# Reshaping a nanobody against SoxZ

A glycine, with no side chain to cover it, lies in an exposed strand of SoxZ, the thiosulfate oxidation carrier complex protein from Hydrogenimonas. The site around it mixes hydrophobic surface with positively charged side chains, and the binder is a 120-residue nanobody. All structures here are computed, and every change in binding reflects how a prediction rates the variant's interface, with nothing measured.

Target sequence: MGKKFRAGVKILDKNYKVGDVVKIQTIIIHRMDTGFAKDKSTGKRLPQFYVTNESIYYNDQLICDFELGVSASHNPKIKFPVKITGPGTIKVVFEDNRGNKQEKSIKVTPQ

Starting nanobody: QVQLQESGGGLVQAGGSLRLSCAASGSIEDMFLVGWYRQAPGKQRELVAHSIFENNIDYADSVKGRFTISRDNAKNTVYLQMNSLKPEDTAVYYCNAIVEDPGDYLVEYWGQGTQVTVSS

Numbering runs sequentially along each chain, without an antibody scheme. Replacements are always in the nanobody, whose binding loops are CDR1, CDR2 and CDR3. Each variant is built on and compared with the running best, initially the starting design.

## Met32 and Phe58

Q: Are methionine in place of Phe32 and phenylalanine in place of Asp58 harmful or helpful to the complex?

A: Neither; the prediction is roughly neutral. In CDR1, Phe32 lies against target Gln25, Ile27 and Lys77, whereas methionine keeps only Ile27. In CDR2, Phe58 gives up the salt bridge to target Lys104. Binder Leu33 newly reaches target Ile29, perhaps compensating. Neither replacement is kept.

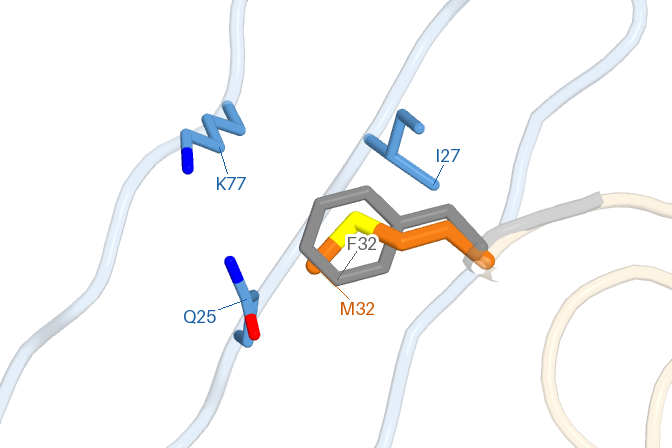
Methionine (orange) in place of Phe32 (gray), with target Gln25, Ile27 and Lys77 (blue). Only one of the repeated predictions is pictured each time, with dashes for its possible hydrogen bonds; a bond that most other predictions lack is treated as absent in the text.

## Lys52 and Ser58

Q: Do lysine in place of Ile52 and serine in place of Asp58 make this binder stickier?

A: No, it is predicted to be less sticky and is dropped. Ile52, in CDR2, rests on target Arg6 and Ala7, and Asp58 pairs with target Lys104. The variant has no reliable pose, but lysine beside arginine suggests repulsion, and serine cannot form a salt bridge.

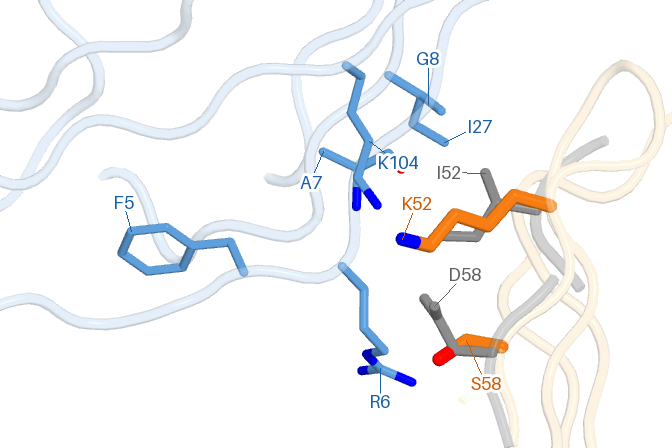
Lys52 and Ser58 laid onto the earlier pose, near target Arg6, Ala7 and Lys104.

## Gln33 and Glu104

Q: Which way do glutamine in place of Leu33 and glutamate in place of Asp104 shift affinity?

A: Downward; predicted affinity drops, and the pair is discarded. Leu33 in CDR1 leans on target Arg6, while Asp104 in CDR3 pairs with target Lys77. The new pose is uncertain. Glutamate preserves the charge, making the polar glutamine a suspect, though this pair cannot establish that.

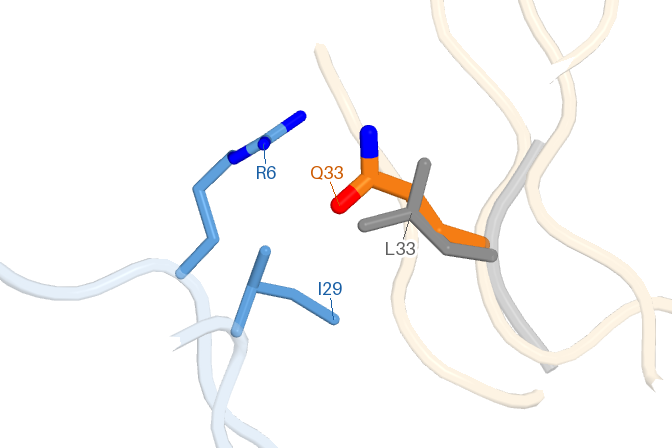
Glutamine in place of Leu33, beside target Arg6 and Ile29.

## Asp96 and Ile106

Q: Do aspartate in place of Asn96 and isoleucine in place of Leu106 make a better binder?

A: No, the prediction is little different, so neither stays. In CDR3, Asp96 turns a glancing contact with target Arg6 into a salt bridge. Ile106 retains target Ile27 and Asn75, adding a backbone hydrogen bond to the latter, but leaves Lys77. Binder His50 loses target Arg6 and binder Asp104 loses its salt bridge, so gains and losses may cancel.

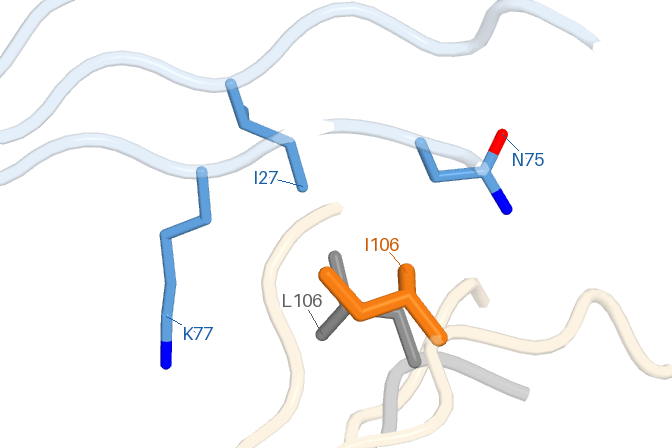
Isoleucine in place of Leu106, with target Ile27, Asn75 and Lys77.

## Tyr32

Q: Is tyrosine in place of Phe32 harmful or helpful to the complex?

A: Roughly neutral in the model. Both rings cover target Gln25, Ile27 and Lys77, and the added hydroxyl appears to offer nothing. Phenylalanine stays.

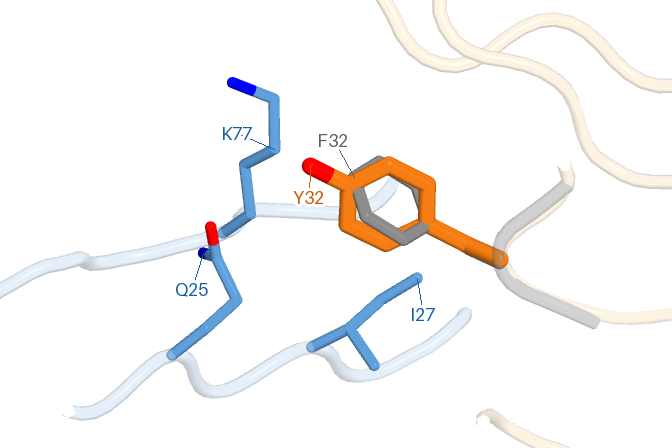
Tyrosine in place of Phe32, with target Gln25, Ile27 and Lys77.

## Val52 and Tyr100

Q: Do valine in place of Ile52 and tyrosine in place of Glu100 make this binder stickier?

A: No, it is expected to be about equally sticky, and the running best stands. Val52 keeps target Ala7 but exchanges Arg6 for Gly8. In CDR3, Tyr100 trades a salt bridge with target Lys77 for packing against that lysine and Ile27. Binder Phe32 shifts from target Lys77 to Ile29, and binder Ile98 and Leu106 lose hydrophobic contacts, suggesting a reshuffle without net gain.

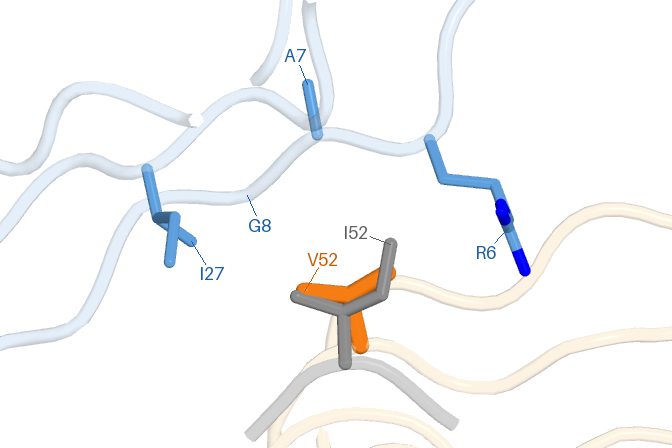
Valine in place of Ile52, near target Arg6, Ala7 and Gly8.

## Gly32

Q: Which way does glycine in place of Phe32 shift affinity?

A: Downward, by prediction, so it is rejected. No dependable pose emerges. Glycine removes the side chain covering target Gln25, Ile27 and Lys77. Since methionine and tyrosine are tolerated, bulk probably matters more than a particular ring.

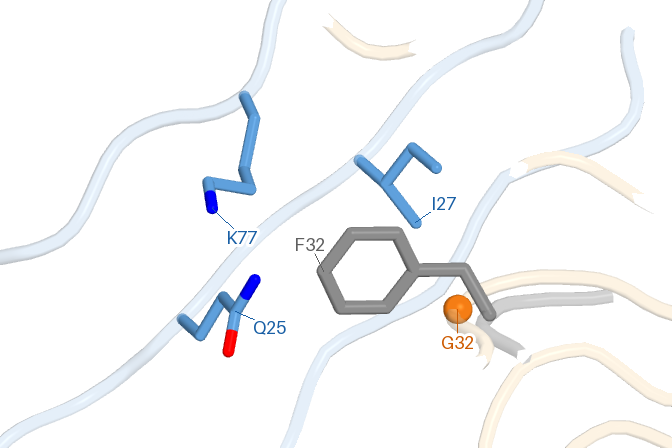
Glycine in place of Phe32, with target Gln25, Ile27 and Lys77.

## Gln33

Q: Does glutamine in place of Leu33, alone, make a better binder?

A: No, a worse one as modelled, again without a settled pose. This replacement therefore suffices for a loss without Glu104. Leucine, which stays, probably suits the hydrocarbon stem of target Arg6 better than a polar amide does.

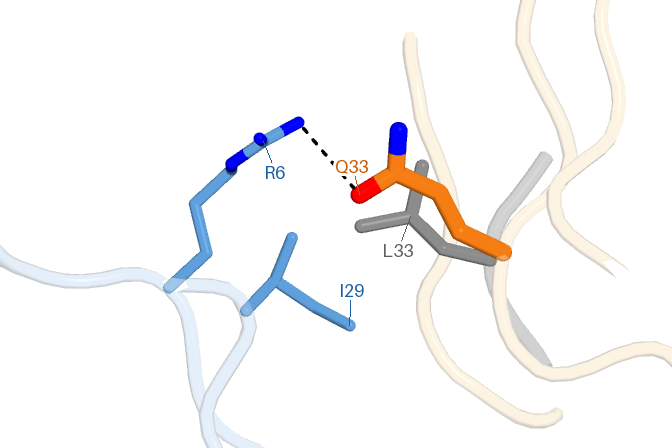
Glutamine in place of Leu33, near target Arg6 and Ile29.

## Val98 and Gly104

Q: Are valine in place of Ile98 and glycine in place of Asp104 harmful or helpful to the complex?

A: Helpful, the prediction says, and this becomes the running best. Val98 still touches target Ile29. Gly104 exchanges the salt bridge to target Lys77 for a backbone hydrogen bond. Binder Tyr105 now meets target Ser73, and binder Leu106 gains a backbone hydrogen bond to target Asn75. Smaller residues may let CDR3 settle closer, though neither can be credited alone.

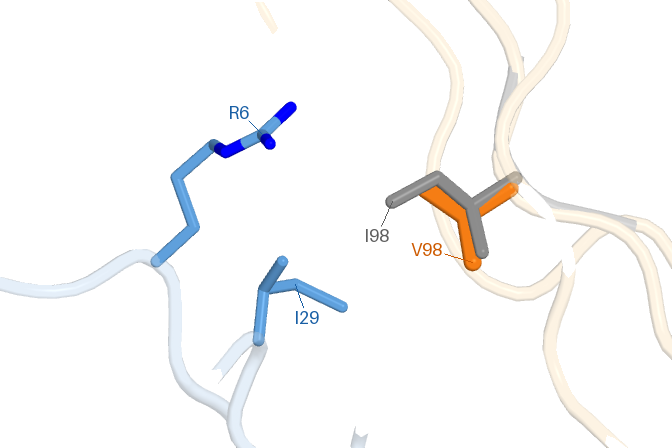
Valine in place of Ile98, with target Arg6 and Ile29.

## Ser53 and Gln96

Q: Do serine in place of Phe53 and glutamine in place of Asn96 make this binder stickier?

A: No, it is predicted to be far less sticky and is set aside. Phe53 in CDR2 spans target Gly8, Val9, Lys10, Gln25 and Ile27, and Asn96 now hydrogen-bonds to target Arg6. The variant cannot be placed reliably. Serine likely leaves that broad patch uncovered, while the longer glutamine may disturb the bond.

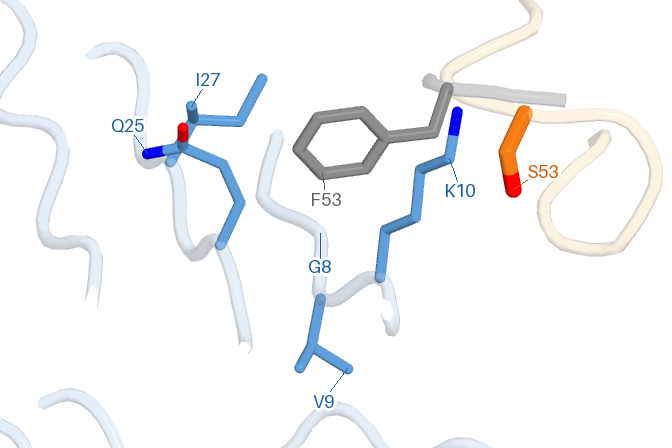
Ser53 laid onto the earlier pose, with target Gly8, Val9, Lys10, Gln25 and Ile27.

## Ser53 and Arg54

Q: Which way do serine in place of Phe53 and arginine in place of Glu54 shift affinity?

A: Sharply downward in the model, so neither is retained. The pose is again unresolved. Besides removing the ring, the pair puts a positive charge where Glu54, in the starting design, forms a salt bridge with target Lys10. Both could contribute.

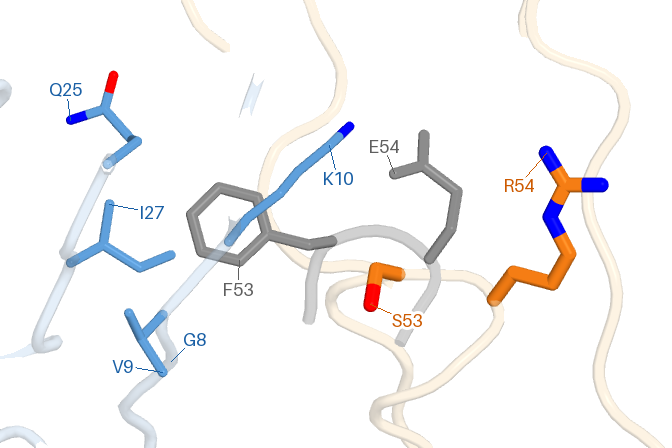
Ser53 and Arg54 laid onto the earlier pose, near target Gly8, Lys10 and Ile27.

## Val52 and Ile55

Q: Do valine in place of Ile52 and isoleucine in place of Asn55 make a better binder?

A: No, a worse one is predicted, and it is dropped. Val52 again swaps target Arg6 for Gly8. Ile55 touches target Lys10 but cannot reproduce asparagine's hydrogen bond to the backbone of target Val9. Binder Phe32 loses target Lys77, although binder Asp58 regains its salt bridge. Val52 appears in an earlier neutral pair, so the missing hydrogen bond is a plausible cause.

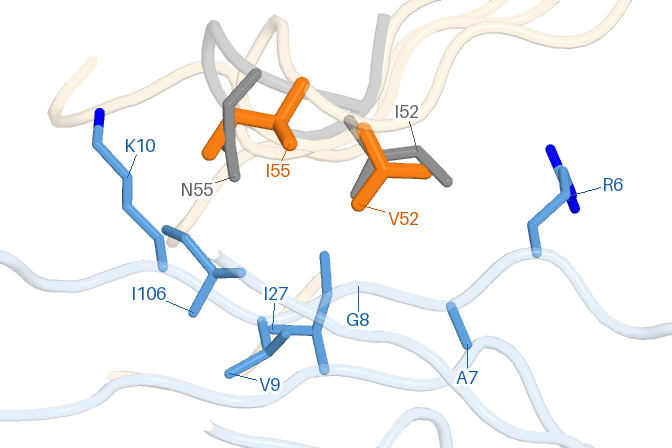
Val52 and Ile55, along target Arg6, Ala7, Gly8, Val9 and Lys10.

## Ile33 and Thr53

Q: Are isoleucine in place of Leu33 and threonine in place of Phe53 harmful or helpful to the complex?

A: Very harmful as computed, and both are discarded. With no trustworthy pose, the explanation is tentative: threonine, like serine, seems too small and polar for the patch around target Gly8, and isoleucine's branching may alter the fit against target Arg6.

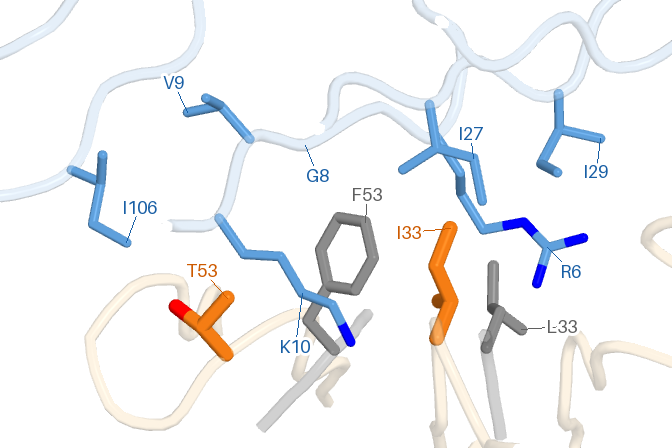
Ile33 and Thr53, with target Arg6, Gly8, Val9 and Ile27.

## Leu53 and Glu58

Q: Do leucine in place of Phe53 and glutamate in place of Asp58 make this binder stickier?

A: Yes, stickier by prediction, giving a new running best. Leucine covers the same target residues as phenylalanine, so aromaticity appears unnecessary. Asp58 only grazes target Lys104 in the preceding design, whereas the longer glutamate forms a salt bridge. Binder Leu33 also picks up target Ile29. Each replacement's share is unknown.

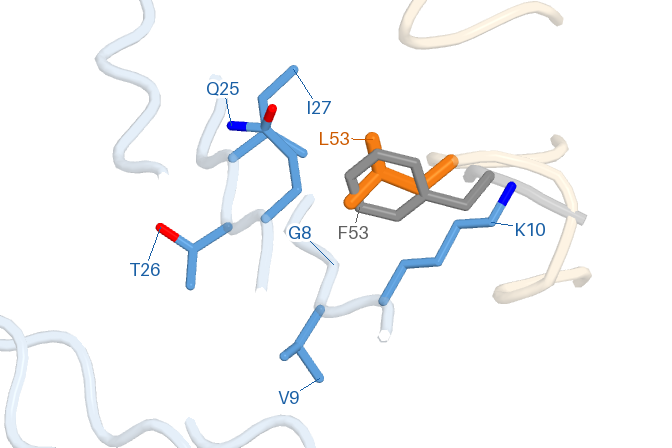
Leucine in place of Phe53, with target Gly8, Val9, Lys10, Gln25 and Ile27.

## Glu52 and Tyr56

Q: Which way do glutamate in place of Ile52 and tyrosine in place of Asn56 shift affinity?

A: Steeply downward in the prediction, so the running best remains. Ile52 packs against target Arg6 and Ala7, while Asn56 in CDR2 brushes target Ala7, Gly8 and Lys104. No clear pose results. Burying a charge may cost more than attraction to the arginine repays, or tyrosine may crowd the strand.

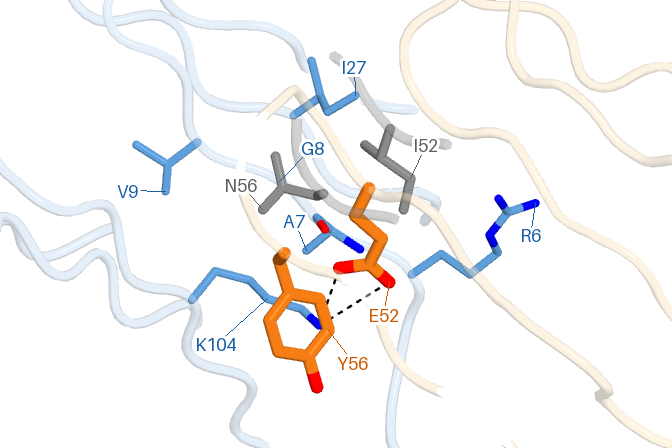
Glu52 and Tyr56, near target Arg6, Ala7, Gly8 and Lys104.

## Ile56

Q: Does isoleucine in place of Asn56 make a better binder?

A: Yes, the model says it does, and it joins the running best. Where asparagine only skims the surface, isoleucine rests on target Gly8. The bare glycine probably leaves room for a compact hydrophobic group to lie against the strand.

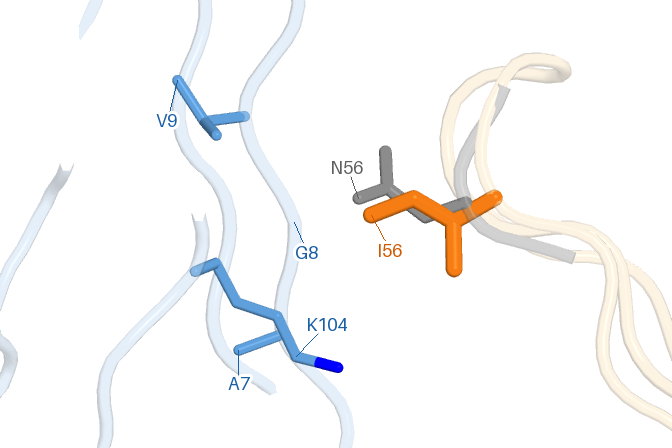
Isoleucine in place of Asn56, with target Ala7, Gly8, Val9 and Lys104.

## Val52 and Val55

Q: Are valine in place of Ile52 and valine in place of Asn55 harmful or helpful to the complex?

A: Strongly harmful by prediction, and neither is kept. Val52 trades target Arg6 for Ile27. Val55 still touches target Lys10 but loses the hydrogen bond to the Val9 backbone. Binder Leu53 also loses a backbone hydrogen bond to target Lys10. Binder Ile56 reaches target Lys104, apparently too little to offset the loosened strand contact.

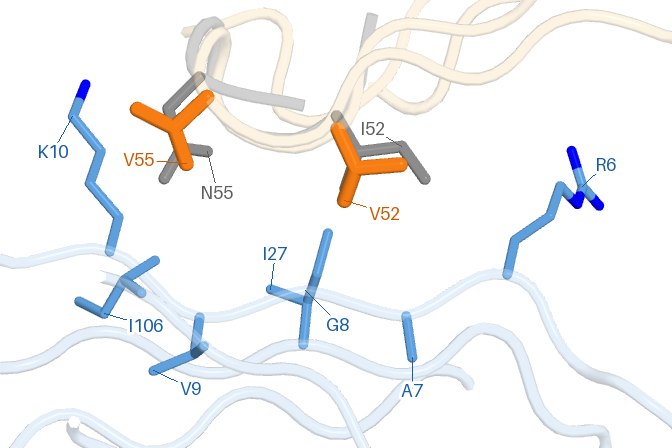
Val52 and Val55, along target Arg6, Ala7, Val9 and Lys10.

## Arg52 and Ala104

Q: Do arginine in place of Ile52 and alanine in place of Gly104 make this binder stickier?

A: No, it is modelled as much less sticky and is rejected. Its placement is uncertain. Arginine brings a like charge toward target Arg6, and alanine could hinder the backbone shape that lets Gly104 bond to target Lys77.

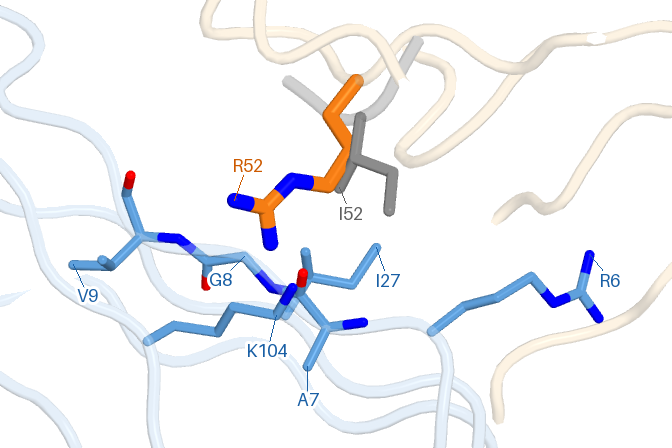
Arg52 laid onto the earlier pose, near target Arg6, Ala7 and Ile27.

## Val52 and Gln56

Q: Which way do valine in place of Ile52 and glutamine in place of Ile56 shift affinity?

A: Far downward, as predicted, so both are dropped. Val52 again leaves target Arg6 for Ile27, and binder Leu53 loses its backbone bond to target Lys10. Gln56 stays on target Gly8 and adds hydrogen bonds to the backbone of target Val9 and Ser105. The contacts do not fully explain so large a fall.

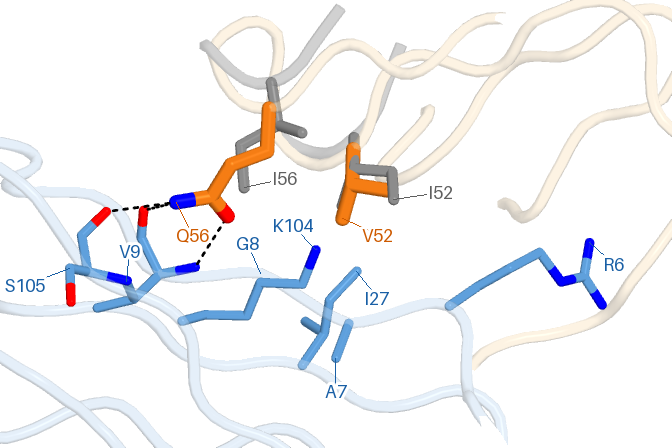
Gln56 and Val52, with target Arg6, Gly8, Val9 and Ser105.

## What SoxZ wants from a binder

The best design carries Leu53, Ile56, Glu58, Val98 and Gly104. It is predicted to bind far better than the start, with a confidently modelled interface.

Final nanobody: QVQLQESGGGLVQAGGSLRLSCAASGSIEDMFLVGWYRQAPGKQRELVAHSILENIIEYADSVKGRFTISRDNAKNTVYLQMNSLKPEDTAVYYCNAVVEDPGGYLVEYWGQGTQVTVSS

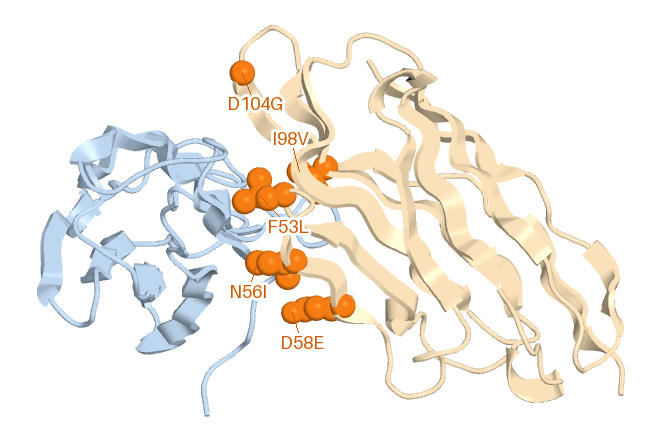
The final complex, with SoxZ pale blue, the nanobody pale orange and side chains that differ from the start as orange spheres.

Along the target strand around Gly8, the predictions favor hydrophobic CDR2 side chains: isoleucine at 52 and 56, and leucine or phenylalanine at 53. Among them, Asn55 supplies a hydrogen bond to the target backbone. In CDR1, they favor a bulky residue at 32 over target Ile27 and leucine at 33 against target Arg6. In CDR3, Val98 and Gly104 are favored together, with Tyr105 and Leu106 meeting the target's Ser73 and Asn75 loop.

Binder Glu58, Glu100 and Glu108 pair with target Lys104, Lys77 and Arg6 respectively, although some salt bridges can be traded without predicted loss. The predictions disfavor glycine at 32 and glutamine at 33. On evidence from paired replacements, they also argue against charge at 52, small polar residues at 53, and hydrophobic residues that remove the hydrogen bond at 55.